# Designing a minibinder for a bacterial mRNA interferase

How can a small helical protein cover a surface where hydrophobic side chains sit among charged groups and exposed backbone? Burying the former is favorable, but stripping water from the latter carries a cost. A 74-residue minibinder faces this problem on a bacterial mRNA interferase.

Target: MERGEIWLVSLDPTAGHEQQGTRPVLIVTPAAFNRVTRLPVVVPVTSGGNFARTAGFAVSLDGAGIRTTGVVRCDQPRTIDMKARGGKRLERVPEAIMDDVLGRLATILT

Starting binder: EAELAEIEEVREWIKRQIRRLRRKRRRAKRKAGPSEEDREFFRSAQRFLAILEEAEEVVERMAREARGARRERR

Predicted structure:
Amino acid sequence: MERGEIWLVSLDPTAGHEQQGTRPVLIVTPAAFNRVTRLPVVVPVTSGGNFARTAGFAVSLDGAGIRTTGVVRCDQPRTIDMKARGGKRLERVPEAIMDDVLGRLATILT
Amino acid sequence: EAELAEIEEVREWIKRQIRRLRRKRRRAKRKAGPSEEDREFFRSAQRFLAILEEAEEVVERMAREARGARRERR
């Protein structure tokens, strides 16, 4: 698992009002972190909508030349046990997209 | 091994990120009349900080255990 990879993973919570379903996530932590901890930090990719208004935390994948579409939600980091959740690697974002994501998190994950 | 060196590299990376997040959280808190975006940034920074602090504890234990195993092999 490397920074910049998009994985498809089930985020099904067992409780109430949380979002269910399988959705793309973007890995934002370095490979060494992911290898040592086995719990990469990811940010979810969602459909557009309400969060487009918070442009400082949203990076669109539309028009990036990749199969995954939607908006990277940089304000919603979480750890994922990718193996336990049966995650599947989909693709890697272009370097320009990853730079944009890291730019919004600039001092957090460099 | 390389495992100990990599564990220590990750530990130091985590510590740097925690220090950065704490500094940024402090700066954001000082802004007068925070916007919705400022509040969301503060919450995001808190989420990242909690994640990294938990990871720091785990990686520190891993490093301690790896050092102990090395000494026992003498």

All structures and binding changes here are computed predictions, not measurements. Each candidate edits the reference, the best binder so far, which is initially the starting design.

## Q17H + F41Y

Problem: On the binder's first helix, Gln17 grazes target Leu109 and Thr110; on its second, Phe41 packs against target Phe57. Which way does Q17H + F41Y shift predicted affinity?

Solution: Neither way appreciably, so the reference stays. His17 meets target Ile108 and Leu109 and hydrogen-bonds to Thr110's backbone, without evident benefit. Tyr41 preserves the aromatic contact.

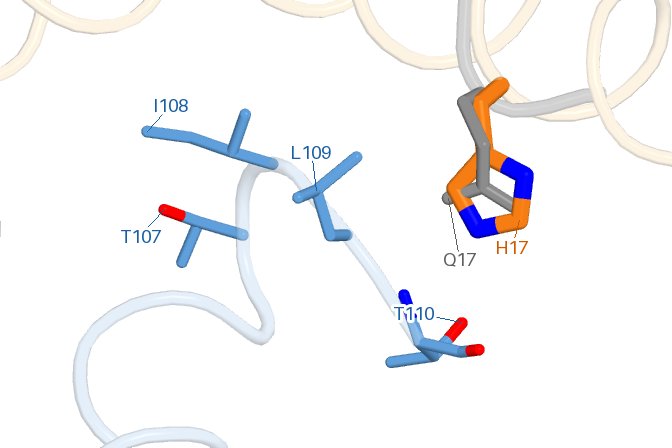
Q17H beside target Ile108, Leu109 and Thr110, with the old side chain gray, the new one orange and target residues blue. Dashes in these pictures mark polar contacts in a single prediction; a bond that most other predictions lack is treated as absent in the text.

## I14K + S44A

Problem: Binder Ile14 rests on target Phe33, and binder Ser44 on target Asp75. Does I14K + S44A hold the target more firmly in the model?

Solution: No, far less firmly; the reference stays. No reliable binding geometry emerges. Charged lysine may suit Phe33 poorly, though losing serine's hydroxyl could also matter.

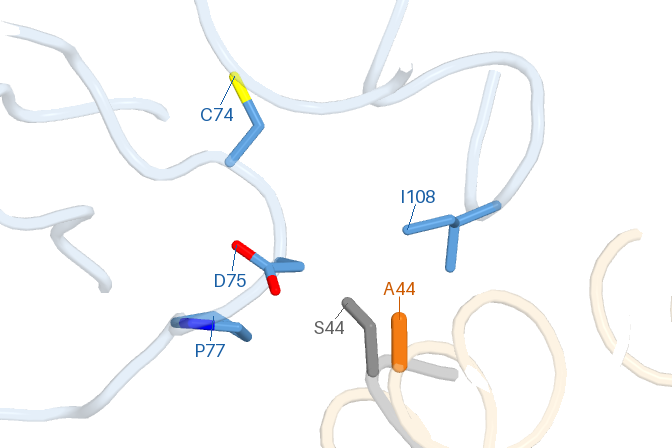
S44A beside target Cys74, Asp75 and Pro77.

## Q17Y + F41M

Problem: Binder Gln17 skims target Leu109 and Thr110, while binder Phe41 meets target Phe57. Would Q17Y + F41M improve the binder?

Solution: Probably not; it looks worse and is dropped. Tyr17 contacts target Leu109, and Met41 reaches Phe57, Thr107 and Ile108. However, binder Lys24 loses target Thr107 and binder Arg47 loses target Pro77, perhaps outweighing the gains.

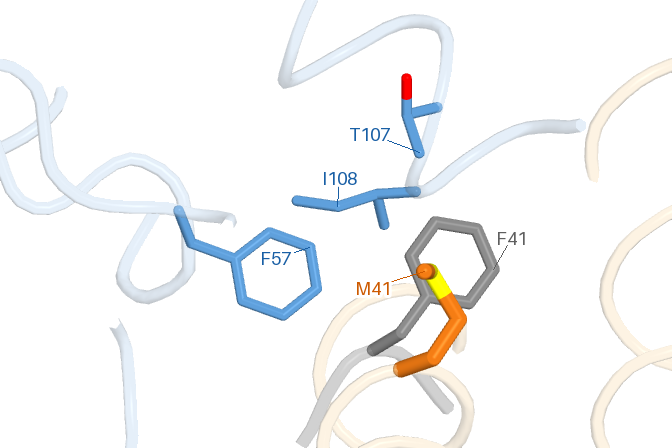
F41M beside target Phe57, Thr107 and Ile108.

## A2P + E37H

Problem: Binder Ala2 has no steady contact, and binder Glu37 brushes target Thr54, Ala55 and Phe57. Does A2P + E37H lose predicted affinity?

Solution: No, it gains affinity and becomes the reference. Pro2 lies against target Val36, and His37 against target Phe57. Both rings plausibly cover hydrophobic surface, but their contributions cannot be separated.

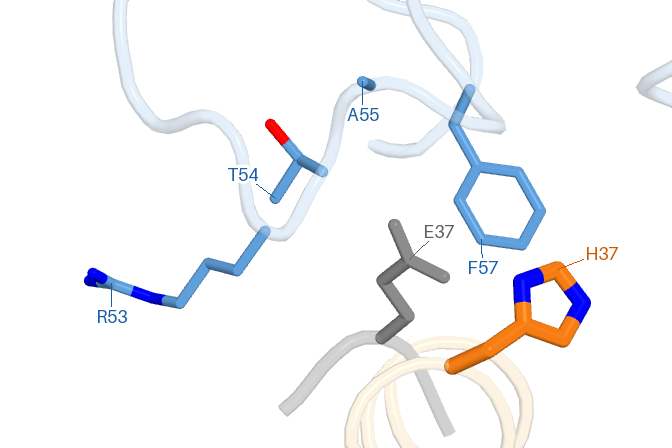
E37H beside target Thr54, Ala55 and Phe57.

## V10F + E36W

Problem: Binder Val10 nestles among target Ala32, Phe33 and Val36; binder Glu36 lacks a steady partner. Is V10F + E36W predicted to gain affinity?

Solution: No, it reduces affinity sharply and is discarded. The complex has no dependable arrangement. Phenylalanine may overfill valine's space, although the bulky tryptophan could share responsibility.

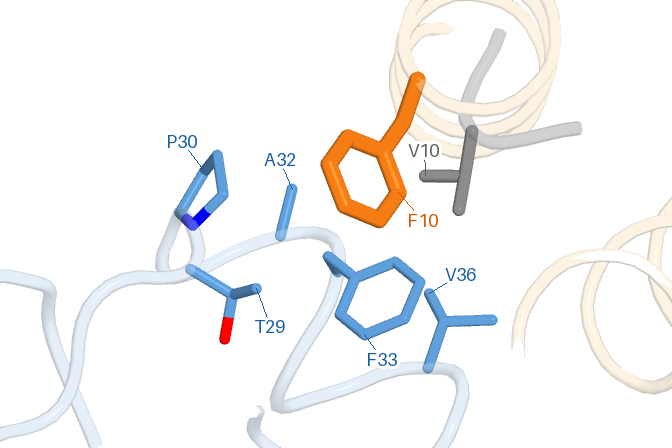
V10F beside target Ala32, Phe33 and Val36.

## E6D + R20Q

Problem: Binder Glu6 forms a salt bridge with target Arg35 and contacts Val36. Binder Arg20 hydrogen-bonds to target Thr110 and the Ala106 and Ile108 backbones. Predict how E6D + R20Q shifts affinity.

Solution: Affinity is likely unchanged, and the reference stays. Asp6 only grazes target Val36, Gln20 has no lasting contact, and binder Lys24 gains target Ile108. The lost polar bonds may contribute little because water competes for them.

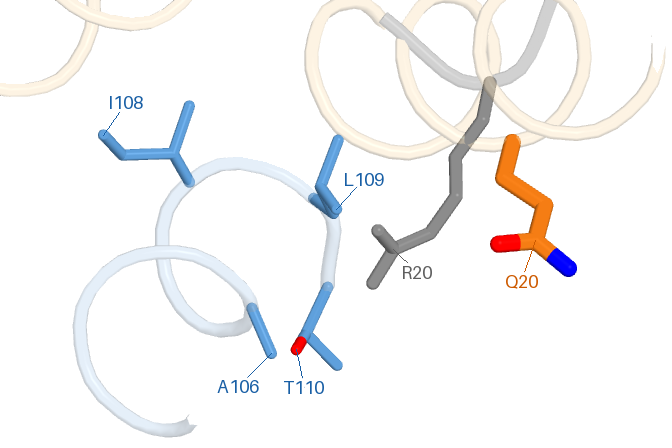
R20Q beside target Ala106, Ile108 and Thr110.

## S44M + L52M

Problem: On the second helix, binder Ser44 touches target Asp75, while binder Leu52 has no regular partner. Is S44M + L52M expected to bind more firmly?

Solution: Yes, more firmly, making it the reference. Met44 reaches target Phe57, Leu105 and Ala106, Met52 meets target Phe33, and binder Ile51 gains target Val41. Long, flexible nonpolar side chains probably fill gaps, though neither edit is tested alone.

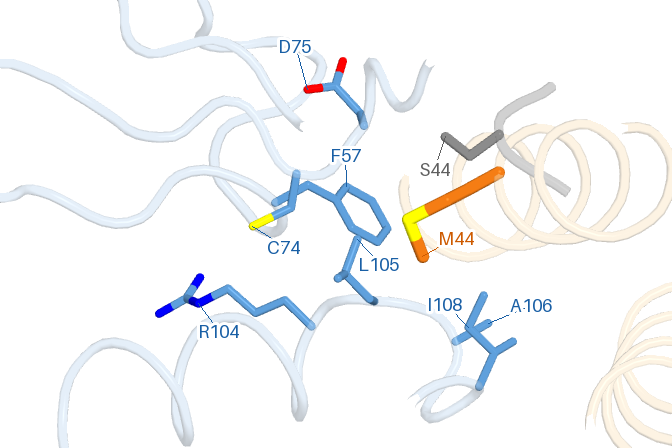
S44M beside target Phe57, Asp75, Leu105 and Ala106.

## W13L + E40D

Problem: Binder Trp13 covers target Pro30, Phe33 and Leu109. Binder Glu40 contacts target Thr54, Phe57 and the similarly charged Asp75. Would W13L + E40D make a better binder?

Solution: Probably not; it looks far worse and is dropped. Leu13 merely brushes target Phe33, Asp40 only skims target Arg53, and binder His37 and Phe41 lose target Phe57. Leucine probably cannot replace tryptophan's broad face, but either edit could contribute.

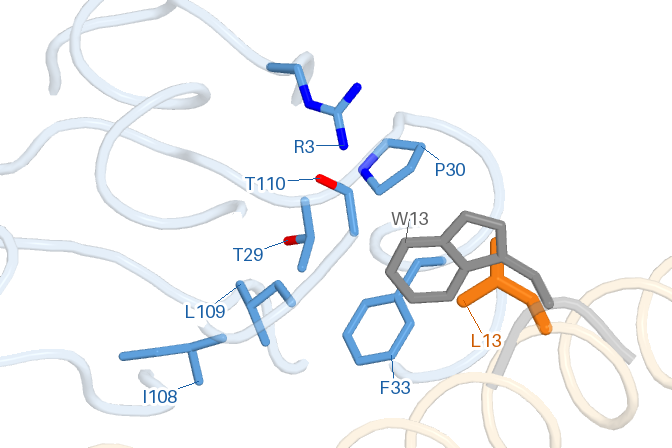
W13L beside target Pro30, Phe33 and Leu109.

## E1S + V58L

Problem: Neither Glu1, at the binder's tip, nor Val58, on its second helix, steadily touches the target. Does E1S + V58L lose affinity in the model?

Solution: No, it gains affinity and becomes the reference. Leu58 reaches target Thr37, while Ser1 remains unengaged. Leucine's extra length is a plausible explanation, though an indirect effect of serine remains possible.

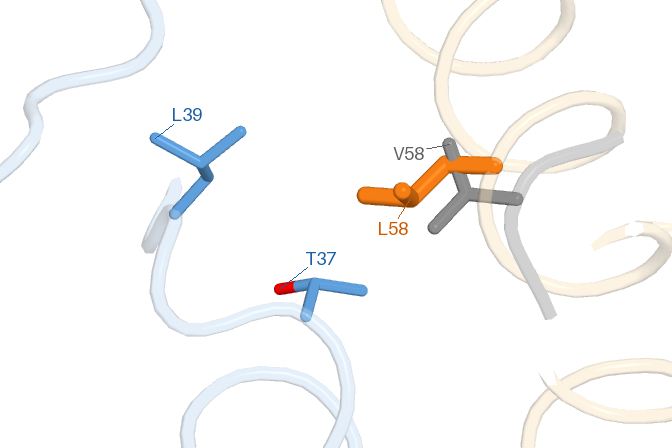
V58L beside target Thr37 and Leu39.

## R20Y + V59W

Problem: Binder Arg20 now only grazes target Ile108 and Thr110, and binder Val59 skims target Val36 and Thr37. Does R20Y + V59W bring a predicted affinity gain?

Solution: No, affinity falls steeply; the reference stays. The binder's placement becomes uncertain, perhaps because one or both large rings crowd the interface edges.

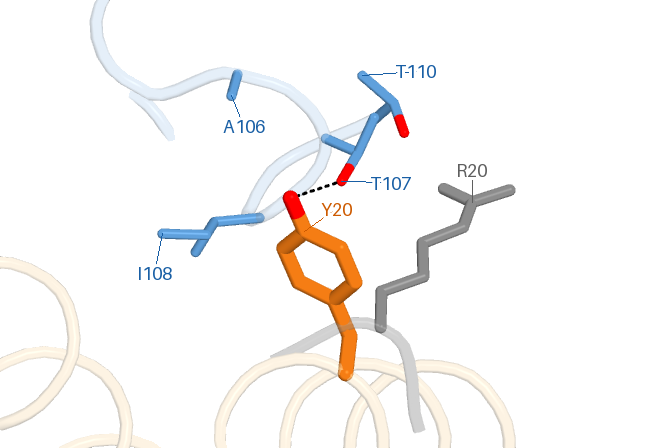
R20Y beside target Ile108 and Thr110.

## L21Y + F41Q

Problem: Binder Leu21 contacts target Ile108, and binder Phe41 spans target Phe57, Thr107 and Ile108. In which direction does L21Y + F41Q move computed affinity?

Solution: Neither, so the reference stays. Tyr21 meets target Leu105 and Thr107 and hydrogen-bonds to Leu105's backbone, while Gln41 keeps only Phe57. The gains may offset lost packing, including that of binder Gln17 and Phe48 on target Leu109.

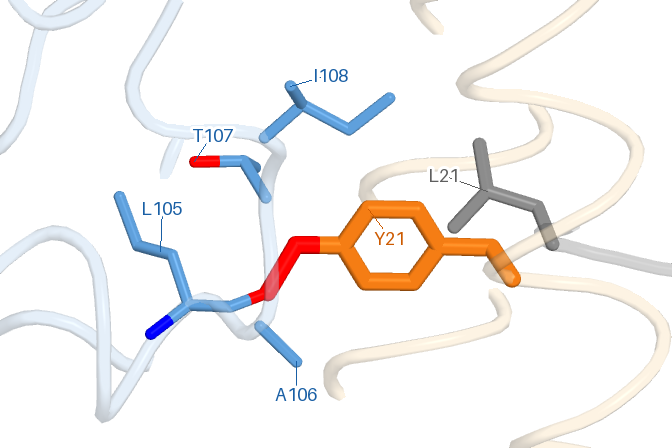
L21Y beside target Leu105, Thr107 and Ile108.

## M62L + A66K

Problem: Late in the second helix, binder Met62 rests on target Val36, and binder Ala66 has no steady contact. Does M62L + A66K tighten modelled binding?

Solution: No, it holds about as firmly; the reference stays. Leu62 keeps target Val36 and Lys66 finds no partner, suggesting that either nonpolar side chain serves at 62.

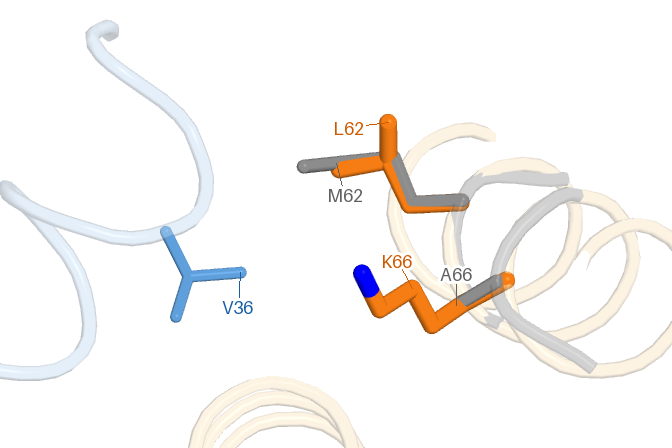
M62L + A66K, shown with target Val36.

## E40D + F48M

Problem: Binder Glu40 touches target Phe57 near Asp75. Binder Phe48 sits among target Pro77, Leu105, Ile108 and Leu109. Would E40D + F48M improve the binder?

Solution: Probably not; it looks unchanged, so the reference stays. Asp40 keeps target Phe57, and Met48 contacts target Val41, Pro77 and Leu109, apparently supplying enough nonpolar bulk. Tolerance of E40D here points toward W13L as the cause of the earlier loss.

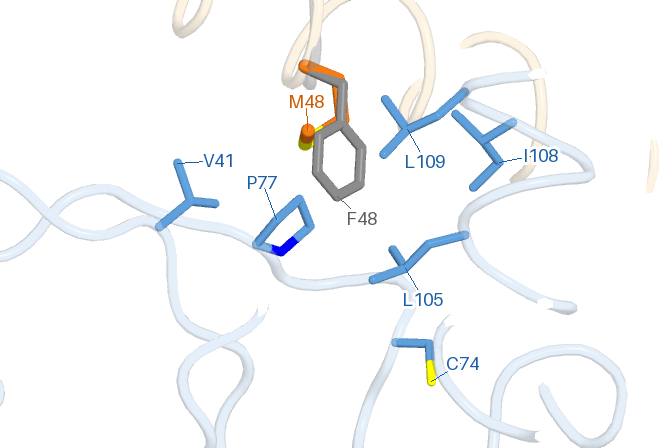
F48M beside target Val41, Pro77 and Leu109.

## F48R + L58M

Problem: Binder Phe48 occupies the patch around target Pro77 and Leu105, and binder Leu58 touches target Thr37. Does F48R + L58M lose predicted affinity?

Solution: Yes, heavily, and it is discarded. No trustworthy complex is obtained. Burying arginine's charge among hydrophobic residues is a likelier cause than the conservative methionine edit.

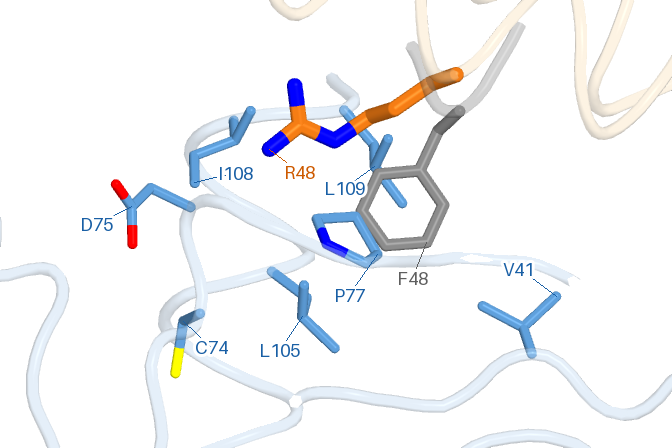
F48R beside target Pro77, Leu105, Ile108 and Leu109.

## E36G + H37F

Problem: Binder Glu36 has no lasting contact, while binder His37 lies against target Phe57. Is E36G + H37F a predicted gain in affinity?

Solution: No, affinity is essentially unchanged; the reference stays. Gly36 remains unengaged and Phe37 keeps target Phe57, suggesting that either ring suits this position.

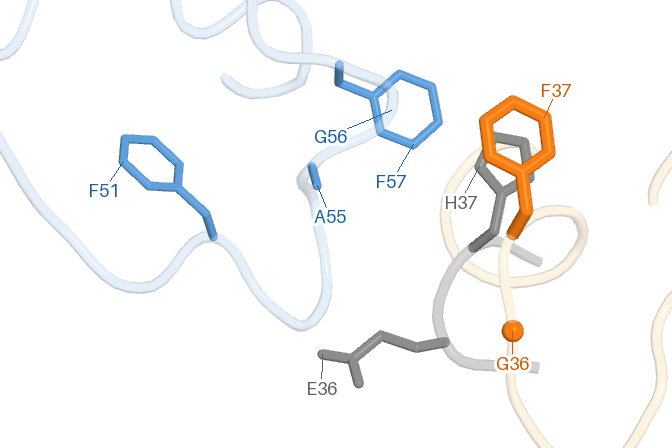
E36G + H37F, shown with target Ala55, Gly56 and Phe57.

## E6R + Q17R

Problem: Binder Glu6 pairs with target Arg35 and touches Val36. Binder Gln17 contacts target Leu109 and hydrogen-bonds to Thr110's backbone. Predict how E6R + Q17R shifts affinity.

Solution: Affinity likely drops steeply, so the reference stays. No convincing binding mode appears. Arg6 may repel target Arg35, and Arg17 may fit poorly beside target Leu109.

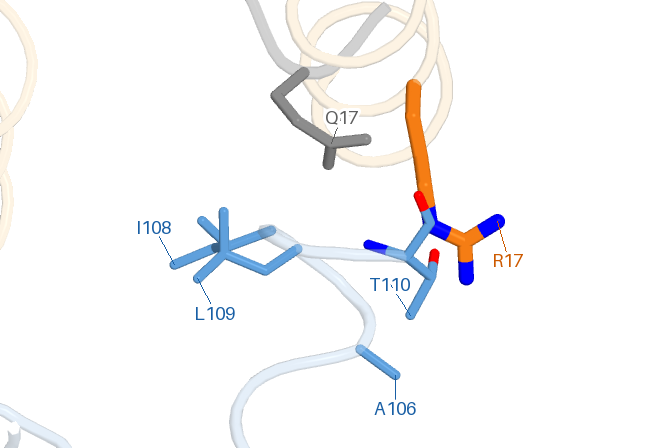
Q17R, overlaid on the reference's pose, beside target Ile108, Leu109 and Thr110.

## F48I + V59I

Problem: Binder Phe48 contacts target Pro77, Leu105, Ile108 and Leu109, while binder Val59 brushes target Val36 and Thr37. Is F48I + V59I expected to bind more firmly?

Solution: No, about as firmly; the reference stays. Ile48 retains target Pro77 and Leu105, and Ile59 grazes target Val36. Nonpolar character seems to matter more than aromaticity at 48.

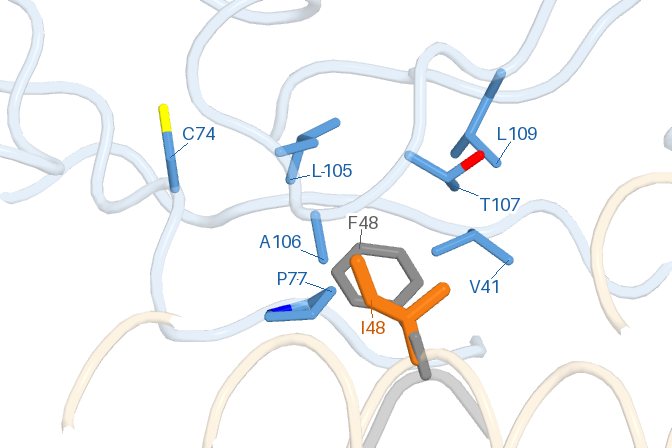
F48I beside target Pro77, Leu105 and Leu109.

## The overall best design

The best design carries E1S + A2P + E37H + S44M + L52M + V58L. It has a confidently modelled interface and is predicted to bind far better than the start.

Final binder: SPELAEIEEVREWIKRQIRRLRRKRRRAKRKAGPSEHDREFFRMAQRFLAIMEEAEELVERMAREARGARRERR

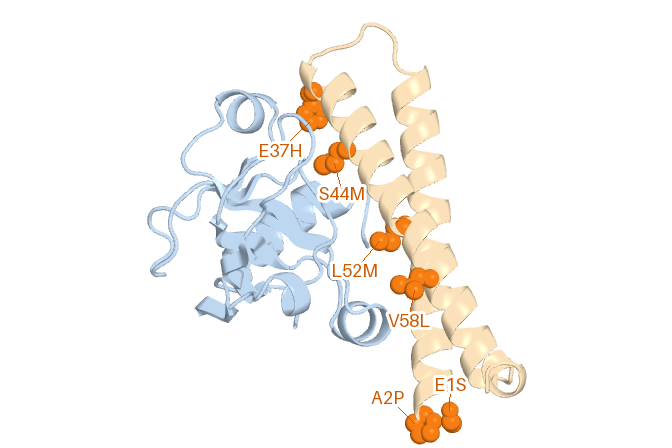
The final complex, with the target pale blue, the binder pale orange and side chains that differ from the start as orange spheres.

## What this target wants

The predictions favor nonpolar coverage of two regions, although paired edits make individual preferences tentative. Around target Phe33 and Val36, they favor compact binder Val10, broad Trp13, hydrophobic Ile14 and Met52, and methionine or leucine at 62. Binder Leu58 extends this coverage to target Thr37.

Across target Phe57, Pro77 and Leu105 through Leu109, they favor a ring at binder position 37, methionine at 44, and phenylalanine, methionine or isoleucine at 48, supported by Ile51.

Polar bonds from binder positions 6 and 20 appear dispensable, and extra contacts alone do not guarantee improvement. The predictions discourage positive charge at binder positions 6, 14, 17 and 48, shrinking Trp13, and the bulky pairs V10F + E36W and R20Y + V59W.